# Reshaping a minibinder against an Andreprevotia polyketide cyclase

A methionine sits in a loop of the target, between a strand and a helix rich in leucine and tryptophan. The target is an Andreprevotia protein of the polyketide cyclase / dehydrase and lipid transport family, possibly a single domain of it.

Target: MYRYQIETQVSATPAQLFAAKLNIADWPRWDQGLEATGIDVPVQEGAAFWLRPQGGPTVRMLIETLIAPHCFSDVAVLMGARLRTRSEFIANAQGTLVRETLECWGPLAWLWNRLLVRKLAAGAADEIRTFAGYVVAQS

Starting binder: RRFFDPEELRASLVEELRENPERREAVARIARAYVASGSPDPGDFNSWFARIVEEFDEEQEAQ

This is the structural model for those sequences.
Amino acid sequence: MYRYQIETQVSATPAQLFAAKLNIADWPRWDQGLEATGIDVPVQEGAAFWLRPQGGPTVRMLIETLIAPHCFSDVAVLMGARLRTRSEFIANAQGTLVRETLECWGPLAWLWNRLLVRKLAAGAADEIRTFAGYVVAQS
Amino acid sequence: RRFFDPEELRASLVEELRENPERREAVARIARAYVASGSPDPGDFNSWFARIVEEFDEEQEAQ
Repeated sequence: MYRYQIETQVSATPAQLFAAKLNIADWPRWDQGLEATGIDVPVQEGAAFWLRPQGGPTVRMLIETLIAPHCFSDVAVLMGARLRTRSEFIANAQGTLVRETLECWGPLAWLWNRLLVRKLAAGAADEIRTFAGYVVAQS
Repeated sequence: RRFFDPEELRASLVEELRENPERREAVARIARAYVASGSPDPGDFNSWFARIVEEFDEEQEAQ
């Protein structure tokens, strides 16, 4: 198993961040690597959704954990592996400490770590700041 | 900033397979098992990924 944890302080509230994560179809508005995203069933634990990176094939995603307003966790279904992204929103005096945990497991986890997961972890703080900036601008 | 770039991912996969010949067989076996058991949706990521592995493996056999 490969595991990375990144913490970033932002000014948005947990409720604002959580509500934005729940809006699956809007993810490309703050994630410029995504061409489109969608969900064809109610947003709930166990629901499947999909994302399409720019110019890429569609990735199957599963909603794992929803604890409003503090936790949104999803799992990407990869060949020979799973990639969990757990976003935790911890309220404090300055707004929210965003804790993002990436976990990759399965027989090809070593491959996905080299191809993808290390890069996602390395860019996570900047991505969280971009996401939070979008969330604040919507208010 | 991009989440991932499919062209970059393809190039990185090919390089890893070329640089790790002892692991290539395990990757190819899992790709074949996926194709044998999965729904053949040509637009899905795992089908796309498995085809890259198969094409690399075929090119190695031709050499």

The 63-residue binder meets this site with three helices and their adjoining loops. A script picks the swaps, each time on the binder that is the running best. Every structure and every effect on binding here is a computed judgment, not a measurement.

## Trial 1: F3L

Binder F3, in the N-terminal loop, rests on target L120. The F3L variant's predicted grip is no tighter or looser than before. Leucine keeps that contact, so a ring seems unnecessary here. The starting design stays.

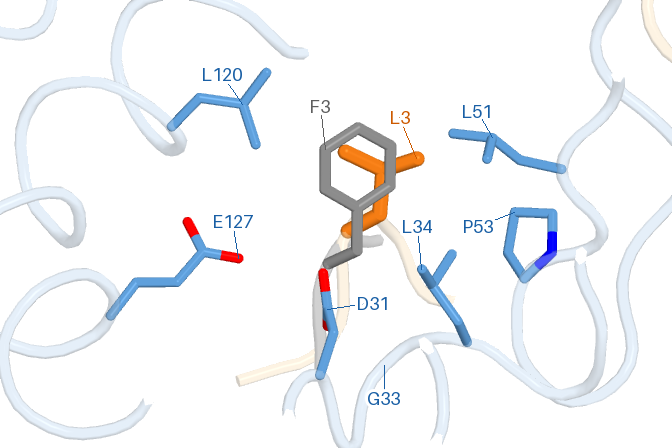
F3L near target P53 and L120, with the old side chain gray, the new one orange and target residues blue. In every panel, a dashed line is a polar contact in that particular model; some don't hold up in repeat predictions, and the text doesn't count them.

## Trial 2: F4Y, L9V, N46I, F49W

Binder F4 touches target P53, V59 and L116, while L9 and F49 share target W112 and L115. Binder N46 hydrogen-bonds to the backbone of target V77 and M79. These swaps make predicted binding much weaker. No reliable pose emerges, leaving the cause open, though isoleucine cannot make asparagine's side-chain bonds.

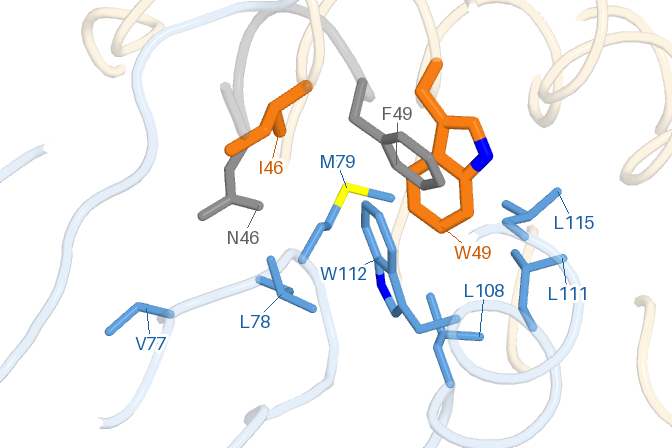
F49W and N46I by target V77, M79, W112 and L115.

## Trial 3: R1K, F3M, L9F, E16D

Binder R1 grazes target D31, F3 and L9 lie on target leucines, and E16 forms a salt bridge with target R114. Against the running best, the variant loses heavily on predicted affinity. Each swap keeps its chemical class, yet the binder finds no dependable placement.

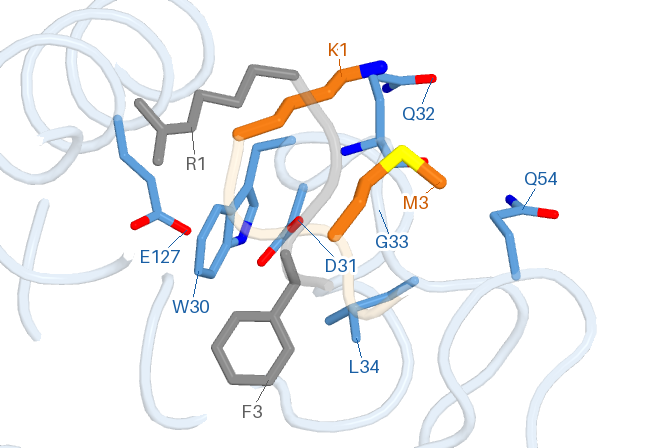
F3M and R1K, laid onto the earlier pose, near target D31, G33 and E127.

## Trial 4: R23A

Binder R23, in helix 2, leans on target W110. The variant's modelled grip is about the same as before. Alanine still touches W110, suggesting the long side chain adds little in this design. The swap is not kept.

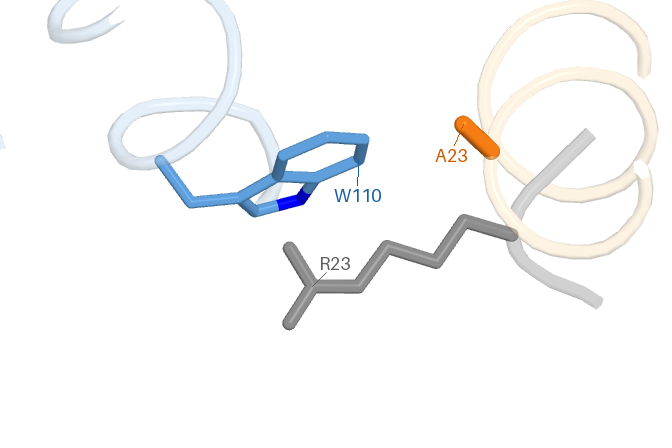
R23A beside target W110.

## Trial 5: F45W

Binder F45, in helix 3, nestles among target P57, V59, L78 and W112. F45W makes predicted binding far weaker. Tryptophan loses L78 and the backbone hydrogen bond to target T58. The larger ring probably cannot fit while the two backbones stay close.

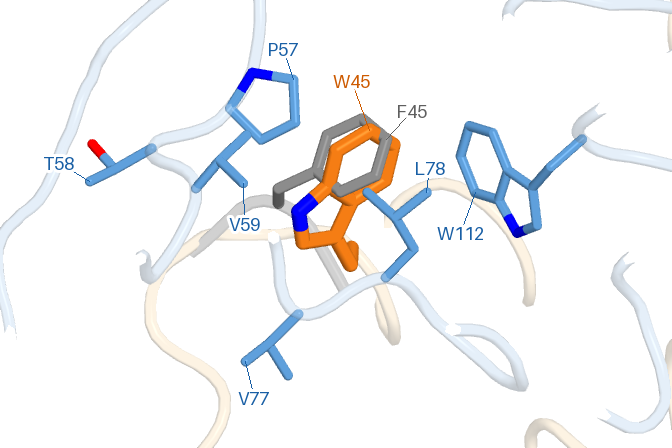
F45W among target P57, T58, V59, L78 and W112.

## Trial 6: F4H, P6A, L13F, D44L

Binder F4 covers target P53, V59 and L116, P6 meets target G56, L13 meets target L111 and L115, and D44 skims target P57. The variant loses badly on computed affinity. H4 only brushes L116, and although F13 gains target M79, binder F49 loses L111 and L115. Disturbed hydrophobic packing may explain the drop.

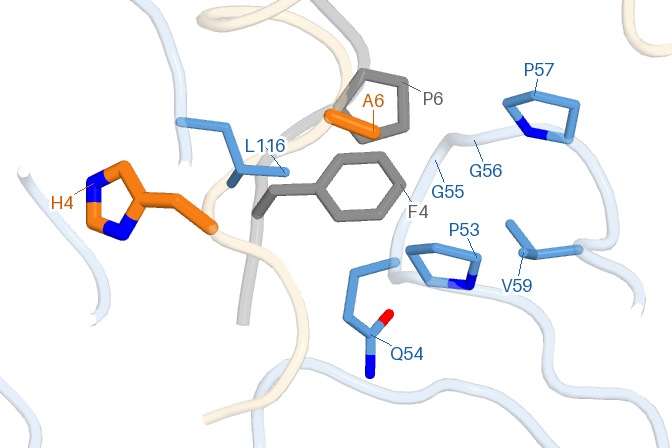
F4H and P6A near target P53, G55, V59 and L116.

## Trial 7: F4P

Binder F4 again starts on target P53, V59 and L116. The F4P variant's predicted grip is tighter than before, and it becomes the running best.

Proline itself makes little contact, but the N-terminal loop rearranges. Binder F3 takes over the vacated patch, R1 gains a salt bridge to target D74 and contact with T85, and R2 gains a backbone hydrogen bond to target E127. Proline's restricted backbone probably favors this arrangement.

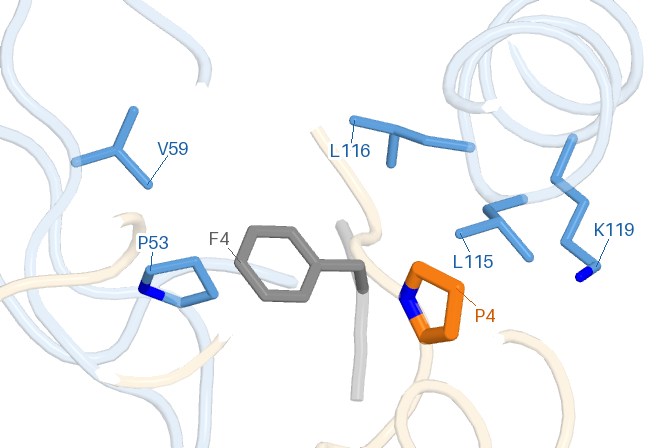
F4P near target P53, V59, L116 and K119.

## Trial 8: S12V

Binder S12, in helix 1, lightly touches target L115 and K119. S12V makes modelled binding much weaker. Valine settles against L115, while binder R1 loses its backbone bond to target E127. A branched side chain may crowd this spot, though the contacts hardly explain so large a loss.

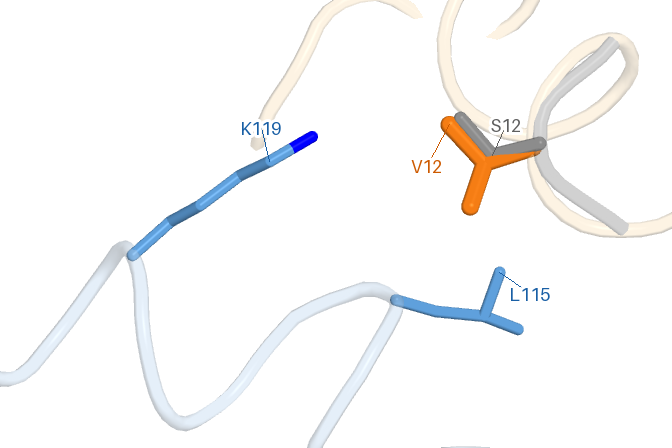
S12V beside target L115 and K119.

## Trial 9: R23A

Binder R23 still lies on target W110, now in the P4 design. Against the running best, R23A loses on predicted affinity. Alanine keeps W110, but distant binder R1 leaves target D31, D74 and T85, with R2 taking over the first two. The link is unclear, but a swap that was neutral earlier is costly in this background.

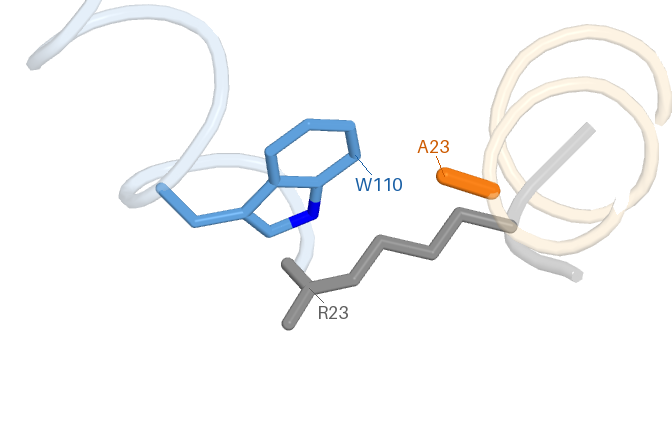
R23A against target W110.

## Trial 10: S12H, N20L, F45Y, F49Y

Binder S12 and N20 graze target L115 and R114 respectively, while F45 and F49 flank target W112. The variant's computed grip is far looser than before. H12 meets L115, L20 meets target W110, and Y45 loses target L78. Two new hydroxyls in greasy surroundings could be costly, as could enlarging position 12.

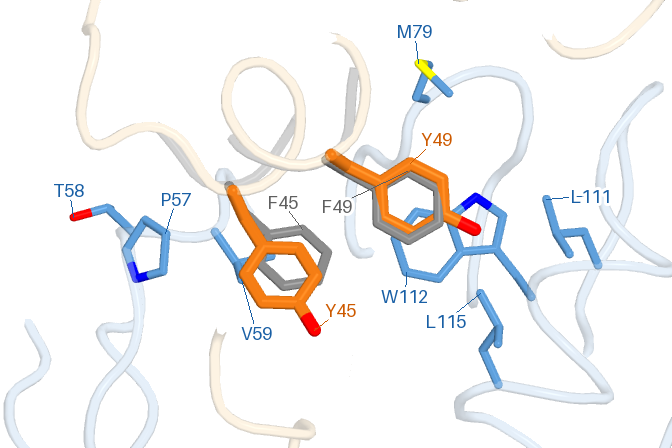
F45Y and F49Y around target V59, M79 and W112.

## Trial 11: R1H, L9I, R23Y, N46M

Binder R1 pairs with target D74, L9 touches target L115, R23 touches target W110, and N46 bonds to the target backbone. The swaps make predicted binding weaker. H1 finds target D31 and G33 but loses the salt bridge, I9 loosens, and Y23 keeps W110. M46 retains packing without hydrogen bonds, so lost polar anchors are a plausible cause.

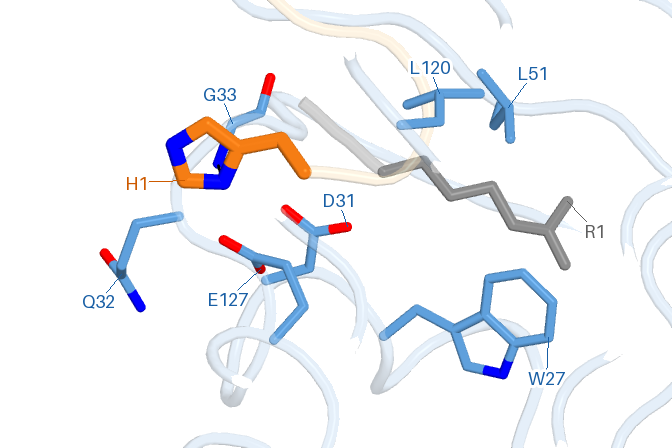
R1H near target D31, G33 and E127.

## Trial 12: R1Q, F3V, V27L, G43D

Binder R1 reaches target D74, and F3 covers target P53, V59 and L116. Binder V27 touches target W110 and L111, and G43 pairs backbones with target T58. The variant loses heavily on expected affinity. Q1 forfeits the salt bridge, V3 falls short of L116, L27 trades W110 for target L108, and D43 adds no contact. The weakened N-terminal loop is a likely contributor.

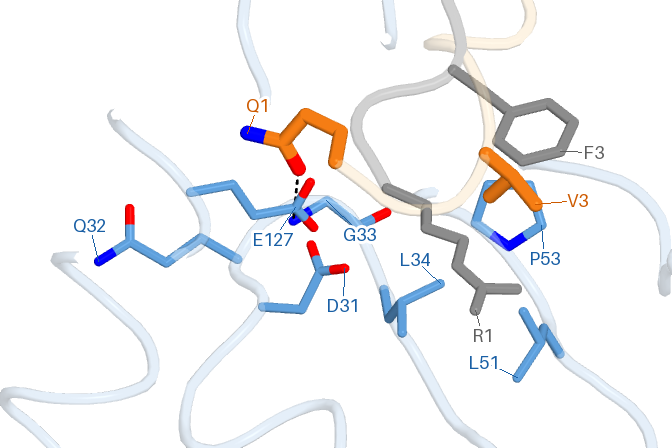
R1Q and F3V near target D31, P53 and E127.

## Trial 13: R2N, E16Y, R23A, N46S

Binder R2 bonds to target E127, E16 pairs with target R114, R23 touches target W110, and N46 holds the target backbone at V77 and M79. The predicted grip is much looser than before, with no trustworthy pose. Tyrosine cannot form the salt bridge and serine may be too short, but the effects cannot be separated.

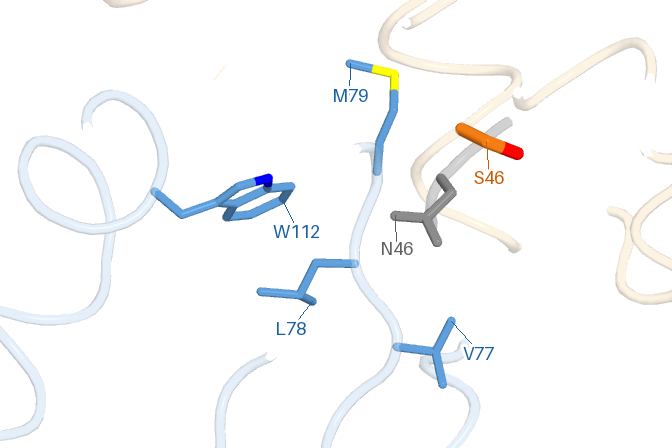
N46S by target V77, L78 and M79.

## Trial 14: F3Y, V27N, I30L, F49L

Binder F3 lies on target V59, V27 and F49 share target L111, and I30 meets target P107 and L108. These swaps make computed binding far weaker. No convincing pose remains to explain it, though asparagine is a poor match for a leucine surface.

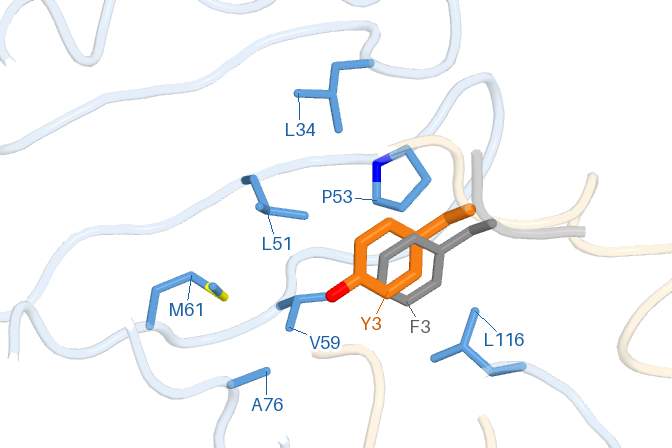
F3Y near target P53, V59 and L116.

## Trial 15: F3W, P40D, G43D, F45I

Binder F3 covers target P53, V59 and L116, and P40 has no lasting contact. Binder G43 and F45 both pair backbones with target T58. The variant wins on predicted affinity, and all four swaps enter the running best.

W3 holds the same patch, with binder R1 now touching target W27, while D40 stays clear. D43 adds a salt bridge to target R52 and another hydrogen bond to T58. I45 trades target L78 for packing on T58 and keeps its backbone bond. A snugger fit along this strand seems likely, but no swap earns sole credit, and G43D also appeared in trial 12.

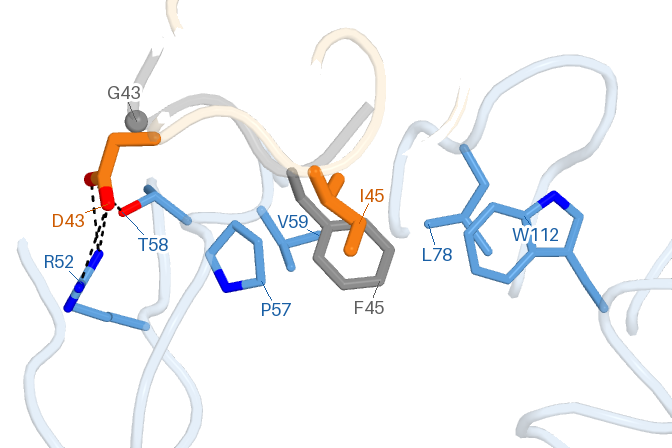
F45I and G43D by target R52, T58, V59 and W112.

## Trial 16: R1A, R2E, L13K, E16N

Binder R1 and R2 engage target D74 and E127, L13 lies on target L111 and L115, and E16 pairs with target R114. The modelled grip is far looser than before, and no firm pose is found. Plausibly, the swaps remove two salt bridges, put an acid near acids and push a charge against leucines.

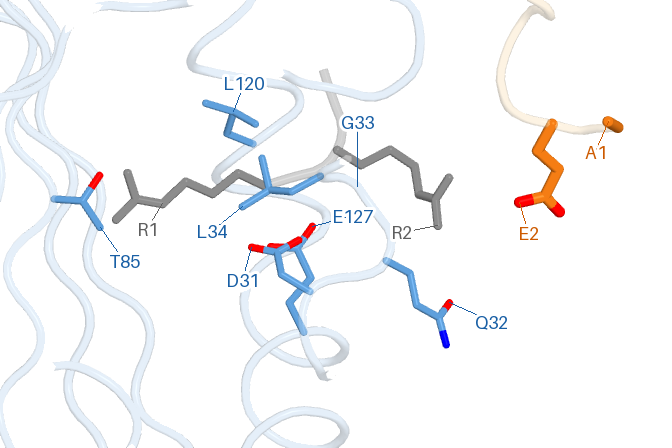
R1A and R2E, laid onto the earlier pose, near target D31, T85 and E127.

## Trial 17: N46A

Binder N46 bonds to the backbone of target V77 and M79 and touches L78 and M79. N46A makes predicted binding much weaker. Alanine retains only the M79 contact, and binder R1 also loses some of its hold. This lone swap suggests the amide is a key anchor, consistent with every other replacement here.

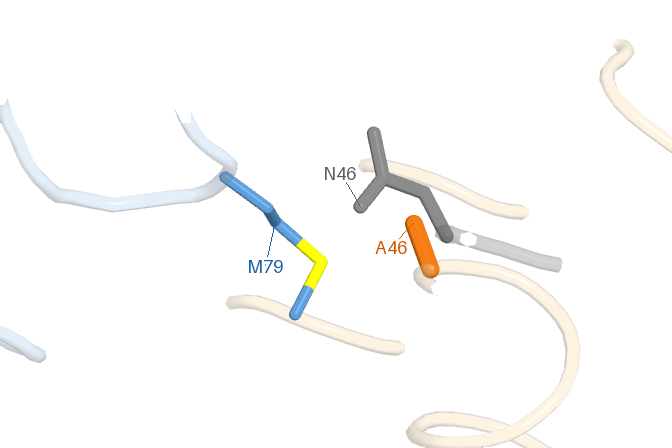
N46A beside target M79, with the old binder laid onto the new pose.

## Trial 18: L9V, D43N, I45M, N46H

Binder L9 touches target L115, D43 pairs with target R52, I45 lies along target T58, and N46 holds the V77 and M79 backbone. The variant loses on computed affinity. V9 keeps L115 and M45 reaches target L78 and M79, but N43 drops the salt bridge and H46 bonds to L78's backbone instead. The extra packing apparently cannot offset the polar changes.

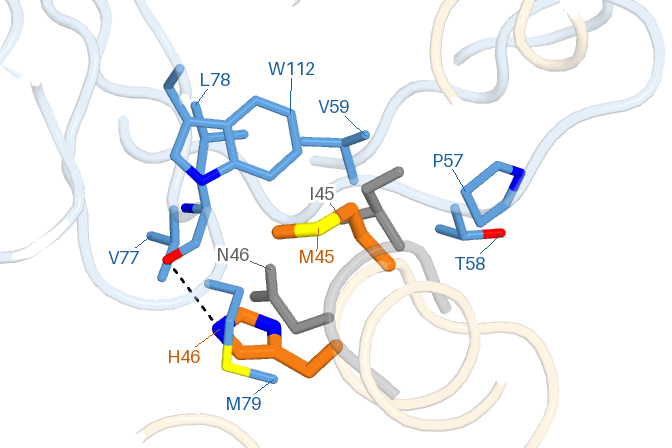
I45M and N46H near target T58, V77, L78 and M79.

## Trial 19: R1V, R2Q, P4W, I30H

Binder R1 and R2 hold target D74 and E127, P4 touches target K119, and I30 meets target P107 and L108. The predicted grip is looser than before. V1 and Q2 nearly let go, while H30 adds target M79. W4 occupies target P53, V59 and L116, and binder W3 reaches target L120. This resembles the starting loop arrangement, probably undoing proline's benefit.

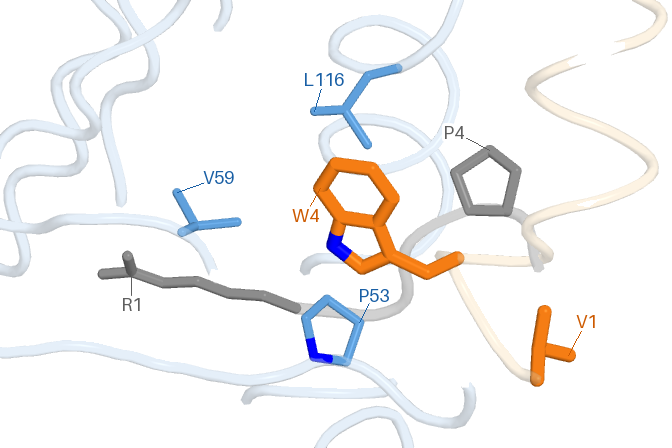
R1V and P4W with target P53, V59 and L116, the old binder laid onto the new pose.

## The resulting design

The overall best comes from trial 15. It carries F3W, F4P, P40D, G43D and F45I, and is predicted, with a confident interface, to bind better than the start.

Final binder: RRWPDPEELRASLVEELRENPERREAVARIARAYVASGSDDPDDINSWFARIVEEFDEEQEAQ

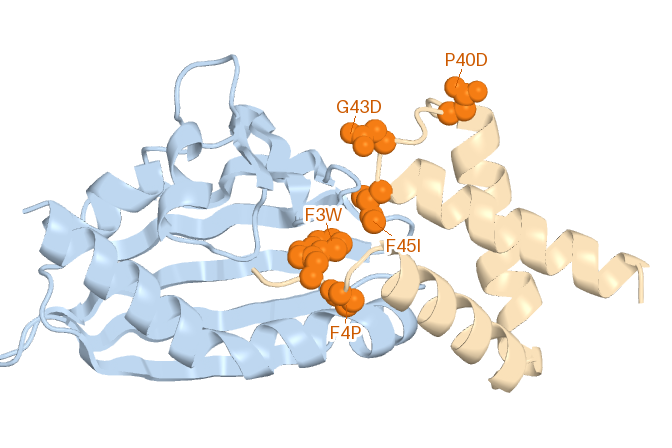
The final complex, with the target pale blue, the binder pale orange and changed side chains as orange spheres.

## What this target wants

The predictions favor a hydrophobic center held by precise polar contacts. Binder L9, L13, V27, I30 and F49 cover the target's L108, L111, W112 and L115, with binder E16 pairing with target R114 alongside. These positions were changed only in groups, so their individual weight is uncertain.

Single swaps give firmer guidance. Binder position 46 favors asparagine, bonded to the target backbone at V77 and M79. Position 45 favors a hydrophobe no larger than phenylalanine, leaving backbone pairing with target T58 intact. Position 4 favors proline, which appears to seat an aromatic at position 3 on target P53, V59 and L116 and bring binder R1 to target D74. Aspartate at binder position 43 suits target R52, though it was never tested alone.

The predictions argue against tryptophan at binder position 45, enlarging S12, replacing N46, and removing R1 or R23 once P4 is in place.